# Fitting a minibinder to the helical surface of GrpE

The binder covers a long, mostly helical surface of GrpE from Candidatus Marinimicrobia, where hydrophobic side chains lie among charged ones. It is a 66-residue minibinder with two helices. All structures here are computed, and each change in binding is a model's judgment of the predicted interface, not a measurement.

Target: MKKDETQKDTRDHEILEDEKSPDVNKGKTKSKEKEQQKNSEEKSKKKKEEAQQPEAEKTEPAEEKETDPLQILMDQLAQTEEQKKDLEDKFIRLVAEFDNYKKRMSRDFERQSEMVREKILLSLLPIMDDLDRLLQHEGENGNVSLEGIKLIRNNFERILNNYGVKTFESVGQPFDPEKHDAMMTRKSEEYDVPTVVEEFEKGYKINDKVLRHARVVVSAAE

Starting binder: MISEELIERHERLQAMAQEVREAVRRGDDVEEILALVDELIEATERAGEALERDRRRFRRRLRRAA

The two are predicted to dock like this:
Amino acid sequence: MKKDETQKDTRDHEILEDEKSPDVNKGKTKSKEKEQQKNSEEKSKKKKEEAQQPEAEKTEPAEEKETDPLQILMDQLAQTEEQKKDLEDKFIRLVAEFDNYKKRMSRDFERQSEMVREKILLSLLPIMDDLDRLLQHEGENGNVSLEGIKLIRNNFERILNNYGVKTFESVGQPFDPEKHDAMMTRKSEEYDVPTVVEEFEKGYKINDKVLRHARVVVSAAE
Amino acid sequence: MISEELIERHERLQAMAQEVREAVRRGDDVEEILALVDELIEATERAGEALERDRRRFRRRLRRAA
């Protein structure tokens, strides 16, 4: 059971190598070579058979109505070159599509990794809420433990700051749906509408991104 | 692409966070709560290290695929 990490790494490595699989390229290369060789042999055989037609036929006027064996060979060469160009164009497109896929996978993985980090940090924030609530209600929870609660909160906040997690000020700020969840409204003559007048739960940001909305009371005209 | 290790570490962190919250709500001894918080902080750092290992592993695999 403690060996799962080693087996997982081996499996992930093998899976990625199989997706890179050169079998697709190898198969296409072999088919291309066989087709090209087969076409060359057919052209040579066709040219020799047409060269055995008697040119002593008087039906070869200056108009040159007969099919020229060299022209037939040149047409077949041009067709083969067009097929080669078409395959090269398809290969270039496939390479570009694969590069775009890798860029998208890289971006998606980084986003997913960031979401995991955020979920971990989010799961810690309710502890801060409980500590803040206890500190706001001094004397209701037994003053003998107040200094211990402050130590816990300050130590935890410092660690959150090391991860770039900080609270933001909400009270007195204009209501912003990207930062605040309005739980209720309250009449206020002190603030313009809509402004945050009270904060039930602190909002947090990680660097410049909102990690958790503040839960607030917003001013209303009533 | 999230590894099973990270999923397990995240679930453990949620359980540990819940234990801390319950200890705070019960009014348990402050030193016991501090010990639980220290364990939670260490587990959080371990999860961060595991996340960074997964990121390095994934980037290395993408470079080989090129």

Each candidate is built from and compared with the running best, initially the starting binder. Mutated positions belong to the binder, and the residues they touch belong to the target.

## 1. What does R to E at position 21 do?

R21, in the first helix, rests against P126 and I127 and forms a salt bridge with D130. The mutation is predicted to diminish binding and is dropped. The model finds no reliable placement for the binder, plausibly because an acid now faces the acidic D130.

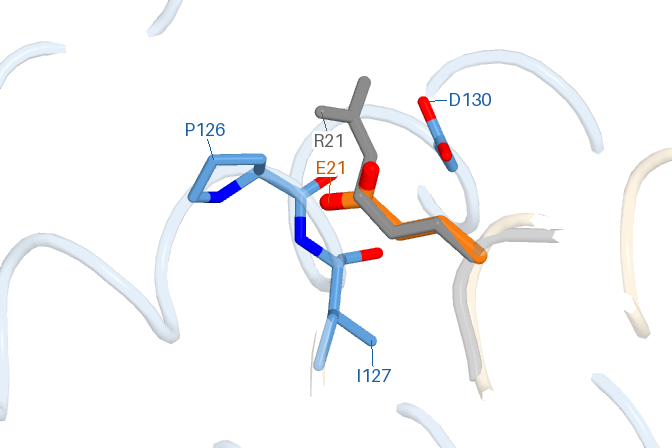
R to E at position 21, overlaid on the earlier pose near P126, I127 and D130, with the old side chain gray, the new one orange and target residues blue. The close-ups each come from a single predicted structure, whose polar contacts are dashed; some don't hold up in repeat predictions, and the text doesn't count them.

## 2. How do M to Y at position 1, V to W at 20, R to H at 55 and F to L at 58 fare?

M1, R55 and F58 all touch F109. R55 also meets S113 and pairs with E110, F58 reaches M105, and V20 touches I127. Predicted affinity decreases sharply, so the starting binder stays. The placement is uncertain, and although disturbing the cluster around F109 may matter, no single mutation can be blamed.

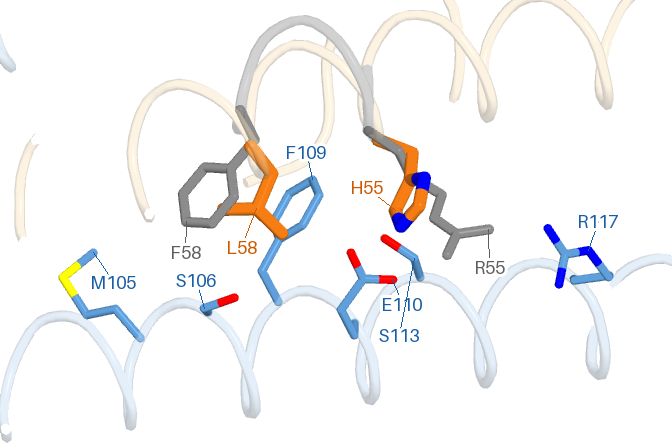
R to H at position 55 and F to L at 58, overlaid on the earlier pose near M105, F109, E110 and S113.

## 3. What follows from R to D at position 21, L to A at 40, I to A at 41 and F to D at 58?

R21 pairs with D130, while in the second helix L40 touches L124, I41 touches I159, and F58 covers M105 and F109. This candidate scores far below the running best and is discarded. No dependable complex emerges, perhaps because it both strips away hydrophobic bulk and puts an acid beside D130.

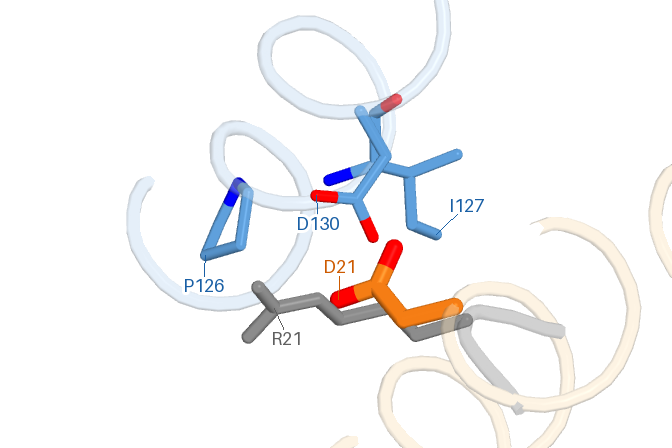
R to D at position 21, overlaid on the earlier pose near P126, I127 and D130.

## 4. What happens with H to Y at position 10?

H10 lies against K119 and I120. Predicted affinity increases, making this the running best. Y10 keeps the same partners, so the contacts alone do not explain the gain. Its larger ring may better cover I120 and the hydrocarbon stem of K119.

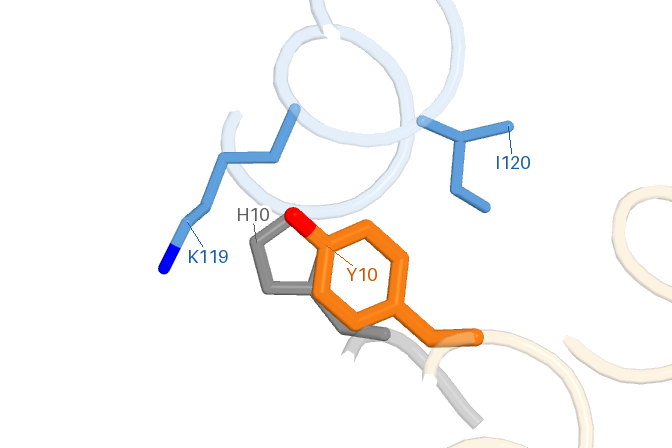
H to Y at position 10, beside K119 and I120.

## 5. What comes of E to H at position 4, A to F at 17, L to D at 40 and R to K at 57?

E4 and R57 have no lasting target contact, A17 grazes S123 and I127, and L40 meets L124 and F156. The candidate is much less likely to bind, by the model, and is set aside. Its position on the target is unresolved. Burying an acid at 40 or crowding the interface at 17 could each be responsible.

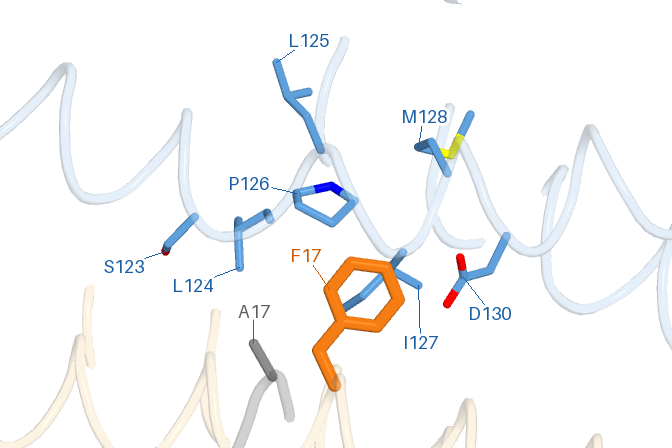
A to F at position 17, overlaid on the earlier pose near S123, L124 and I127.

## 6. How does A to M at position 47 turn out?

A47, in the second helix, only brushes I120. The candidate scores below the running best, so alanine stays. M47 does settle against I120, and binder Q14 gains a hydrogen bond to target S123. These added contacts leave the decline unexplained.

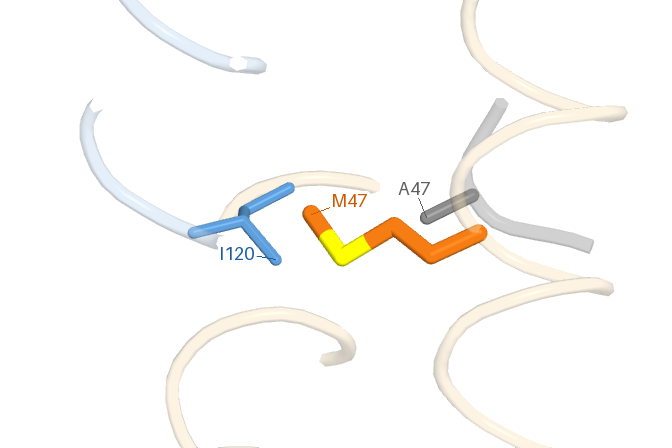
A to M at position 47, beside I120.

## 7. What does R to H at position 21 do?

R21 still touches P126 and I127 and pairs with D130. Predicted affinity is about unchanged, and arginine is retained. The binder shifts, with H21 hydrogen bonding to D130. Elsewhere it gains hydrophobic contacts, including I127 and L131 of the target, but binder L40 leaves target F156. Given the glutamate result, a hydrogen bond donor seems to suit this spot better than an acid.

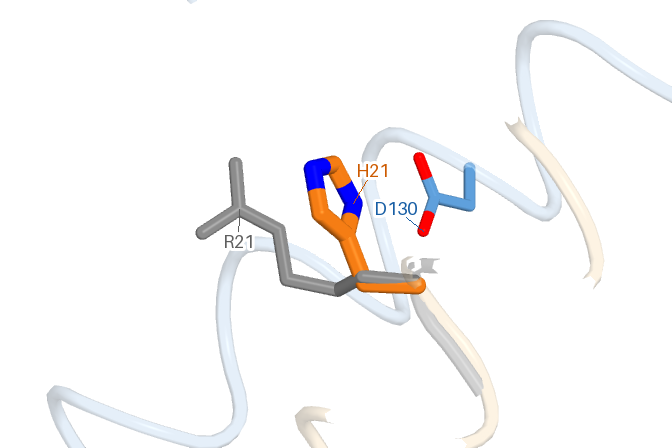
R to H at position 21, beside D130, with the old binder overlaid on the new pose.

## 8. What happens with F to D at position 58 alone?

F58, late in the second helix, covers M105 and F109. The mutation is predicted to diminish binding greatly and is rejected. The model cannot place the binder with confidence. A small, charged side chain probably suits this hydrophobic patch poorly, which may also have contributed to candidate 3's result.

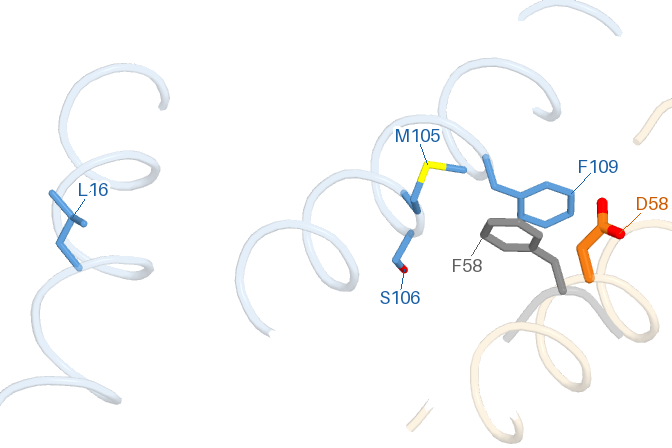
F to D at position 58, near M105, S106 and F109.

## 9. How does L to I at position 13 fare?

In the running best, L13 makes only slight contact with I120. The mutation is predicted to boost binding and is carried forward. I13 sits more firmly against I120, suggesting that branching nearer the backbone gives a better fit with the same hydrophobic bulk.

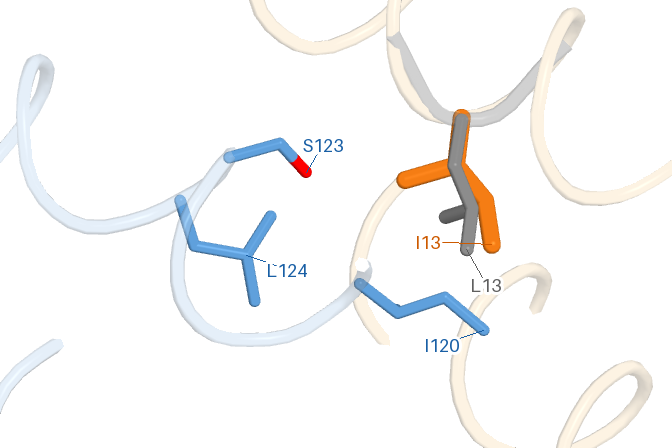
L to I at position 13, near I120, S123 and L124, with the old binder overlaid on the new pose.

## 10. What follows from A to V at position 17, G to F at 48, E to D at 49 and F to H at 58?

A17 grazes S123 and I127, G48 and E49 have no lasting partners, and F58 covers M105 and F109. The candidate scores above the running best and replaces it, with all four mutations kept.

F48 nestles among R117, I120, L121 and Y163, and V17 meets I127. H58 keeps only F109, and D49 stays clear of the target. Binder Q14 and E45 gain hydrogen bonds to target S123 and Y163, while binder I13 loses target I120. Filling the space beside glycine with a ring is an appealing explanation, but no candidate isolates it.

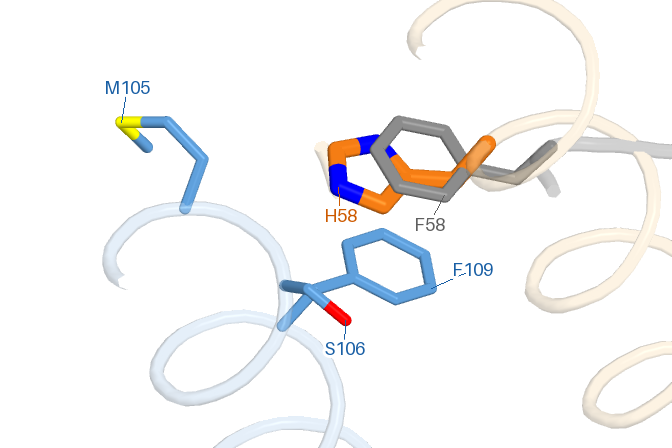
F to H at position 58, near M105, S106 and F109.

## 11. What comes of Y to V at position 10, L to I at 34, L to Y at 51 and D to Y at 54?

Y10 touches K119 and I120, L34 meets I152 and N155, L51 lies along S113, V116 and R117, and D54 brushes F109. Predicted affinity decreases, and the running best stands.

The binder shifts. Y51 hydrogen bonds to the backbone of S113 and Y54 meets F109, but position 51 loses V116 and position 34 loses N155. V10 keeps the same partners with less bulk. Poorer overall packing may outweigh the additions, though the individual effects are unknown.

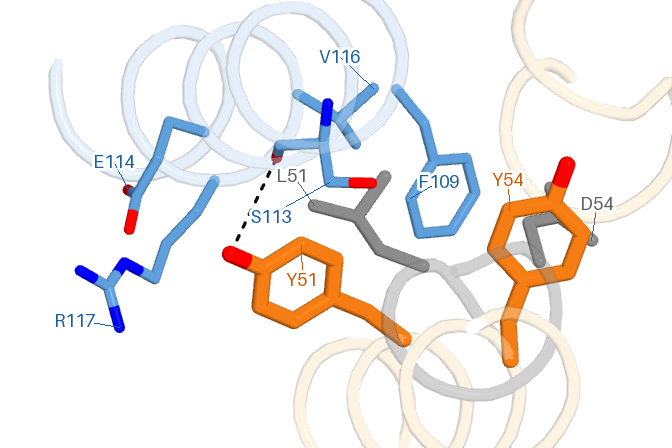
L to Y at position 51 and D to Y at 54, near F109, S113, V116 and R117.

## 12. What does R to T at position 64 do?

R64, near the binder's end, has no persistent partner. The candidate scores level with the running best and is not adopted. T64 also stays off the target, which likely explains the tolerance, although binder E45 loses some packing against target Y163.

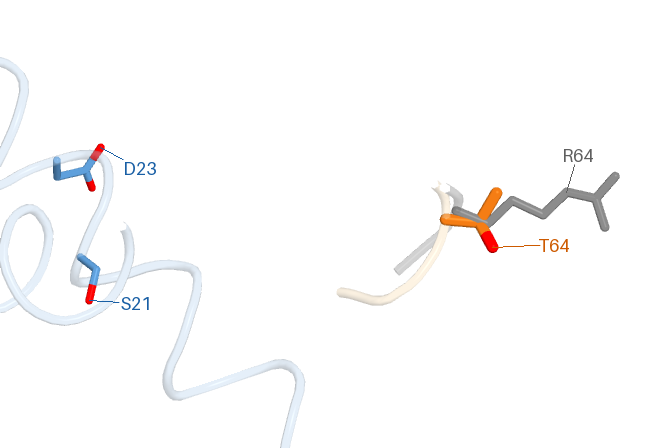
R to T at position 64, shown with target S21 and D23.

## 13. How does V to I at position 24 turn out?

V24, late in the first helix, touches L131. Predicted affinity holds about steady, so valine remains. I24 touches L131 too, while binder R25 loses its salt bridge to target D130. Either branched hydrophobic residue appears to serve here.

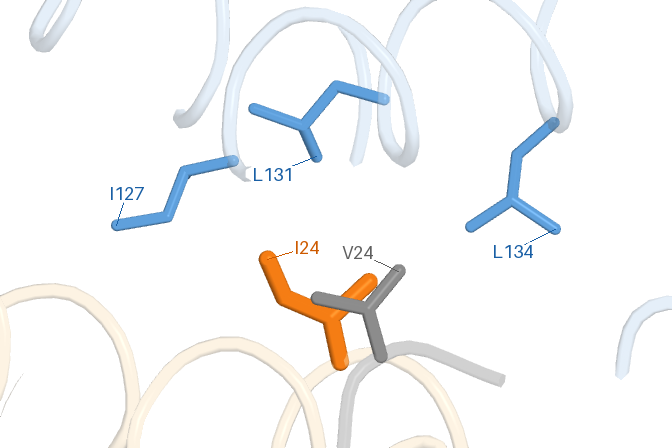
V to I at position 24, near I127, L131 and L134.

## 14. What happens with L to M at position 62?

L62 rests against S106. The candidate is about as likely to bind, by the model, and leucine stays. M62 reaches K102 instead, and binder H58 picks up target S106, so the contacts seem merely to be redistributed.

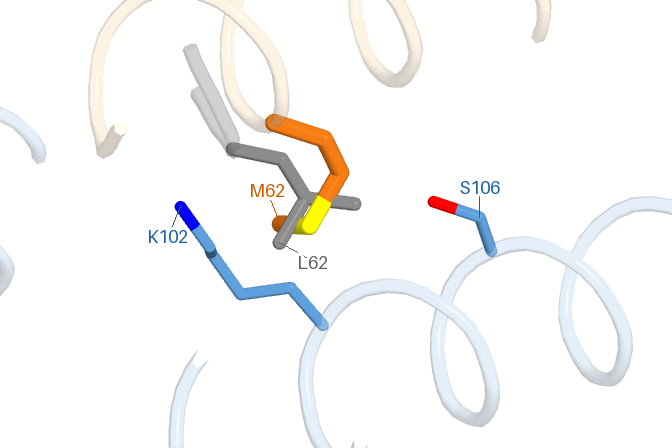
L to M at position 62, near K102 and S106.

## 15. How does L to N at position 6 fare?

L6, early in the first helix, touches V116. Predicted binding changes little, and the mutation is not kept. The polar N6 loses that contact, but binder I2, I13 and D54 gain target Q112, I120 and F109 respectively, possibly compensating.

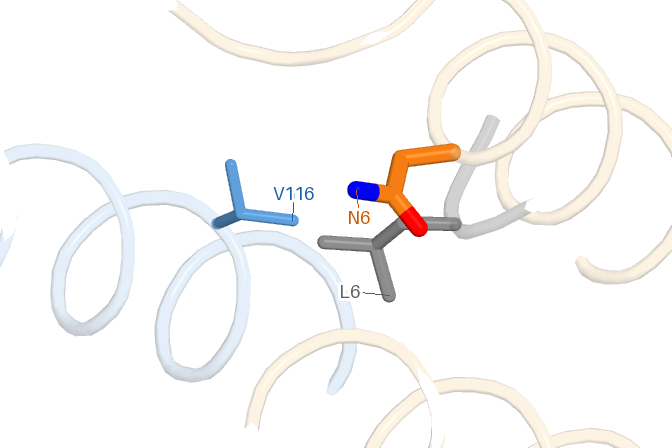
L to N at position 6, beside V116.

## 16. What does L to R at position 34 do?

L34 meets I152 and N155. The candidate scores about the same as the running best, which remains in place. R34 keeps only I152, probably using its hydrocarbon stem while its charge stays exposed. Other contacts rearrange, and binder E45 loses its hydrogen bond to target Y163.

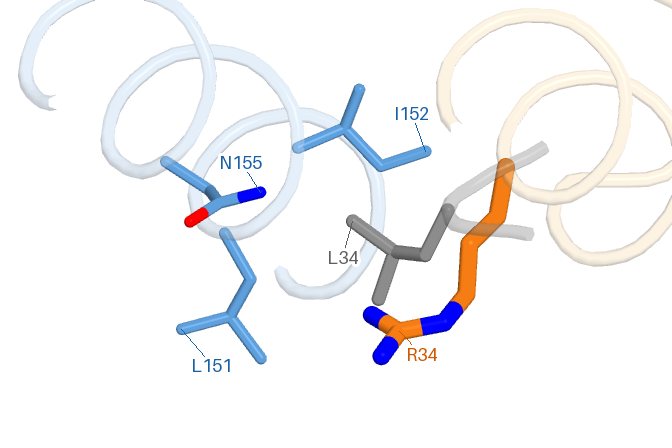
L to R at position 34, near L151, I152 and N155.

## What this surface asks of a binder

The best design overall is candidate 10, which scores far above the start and has a confidently predicted interface. It carries Y10, I13, V17, F48, D49 and H58.

Final binder: MISEELIERYERIQAMVQEVREAVRRGDDVEEILALVDELIEATERAFDALERDRRRHRRRLRRAA

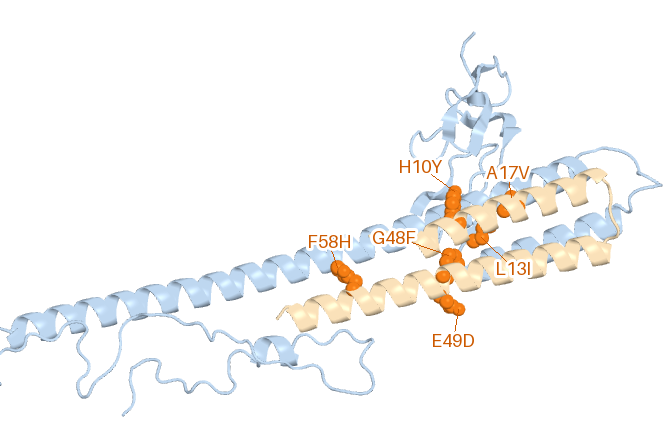
The final complex, with the target pale blue, the binder pale orange and side chains that differ from the start as orange spheres.

The predictions favor hydrophobic coverage along both binder helices. Tyrosine suits position 10, against target K119 and I120, and isoleucine is preferred to leucine at 13. Binder V17, V20 and V24 cover target I127 and L131, while binder V37, L40 and I41 meet target F156, L124 and I159. Binder F48 fills the space by target L121 and Y163, though its own contribution is untested. Position 58 appears to suit a ring, phenylalanine or histidine, against target F109.

Around this core, the modelled interface pairs binder R55 and R59 with target E110, and binder R21 and R25 with target D130. Histidine also serves at 21, and positions 6, 24, 34, 62 and 64 tolerate the single mutations tried. The predictions argue against acids at 21 and 58, against methionine at 47, and against assuming that an added contact means a better design.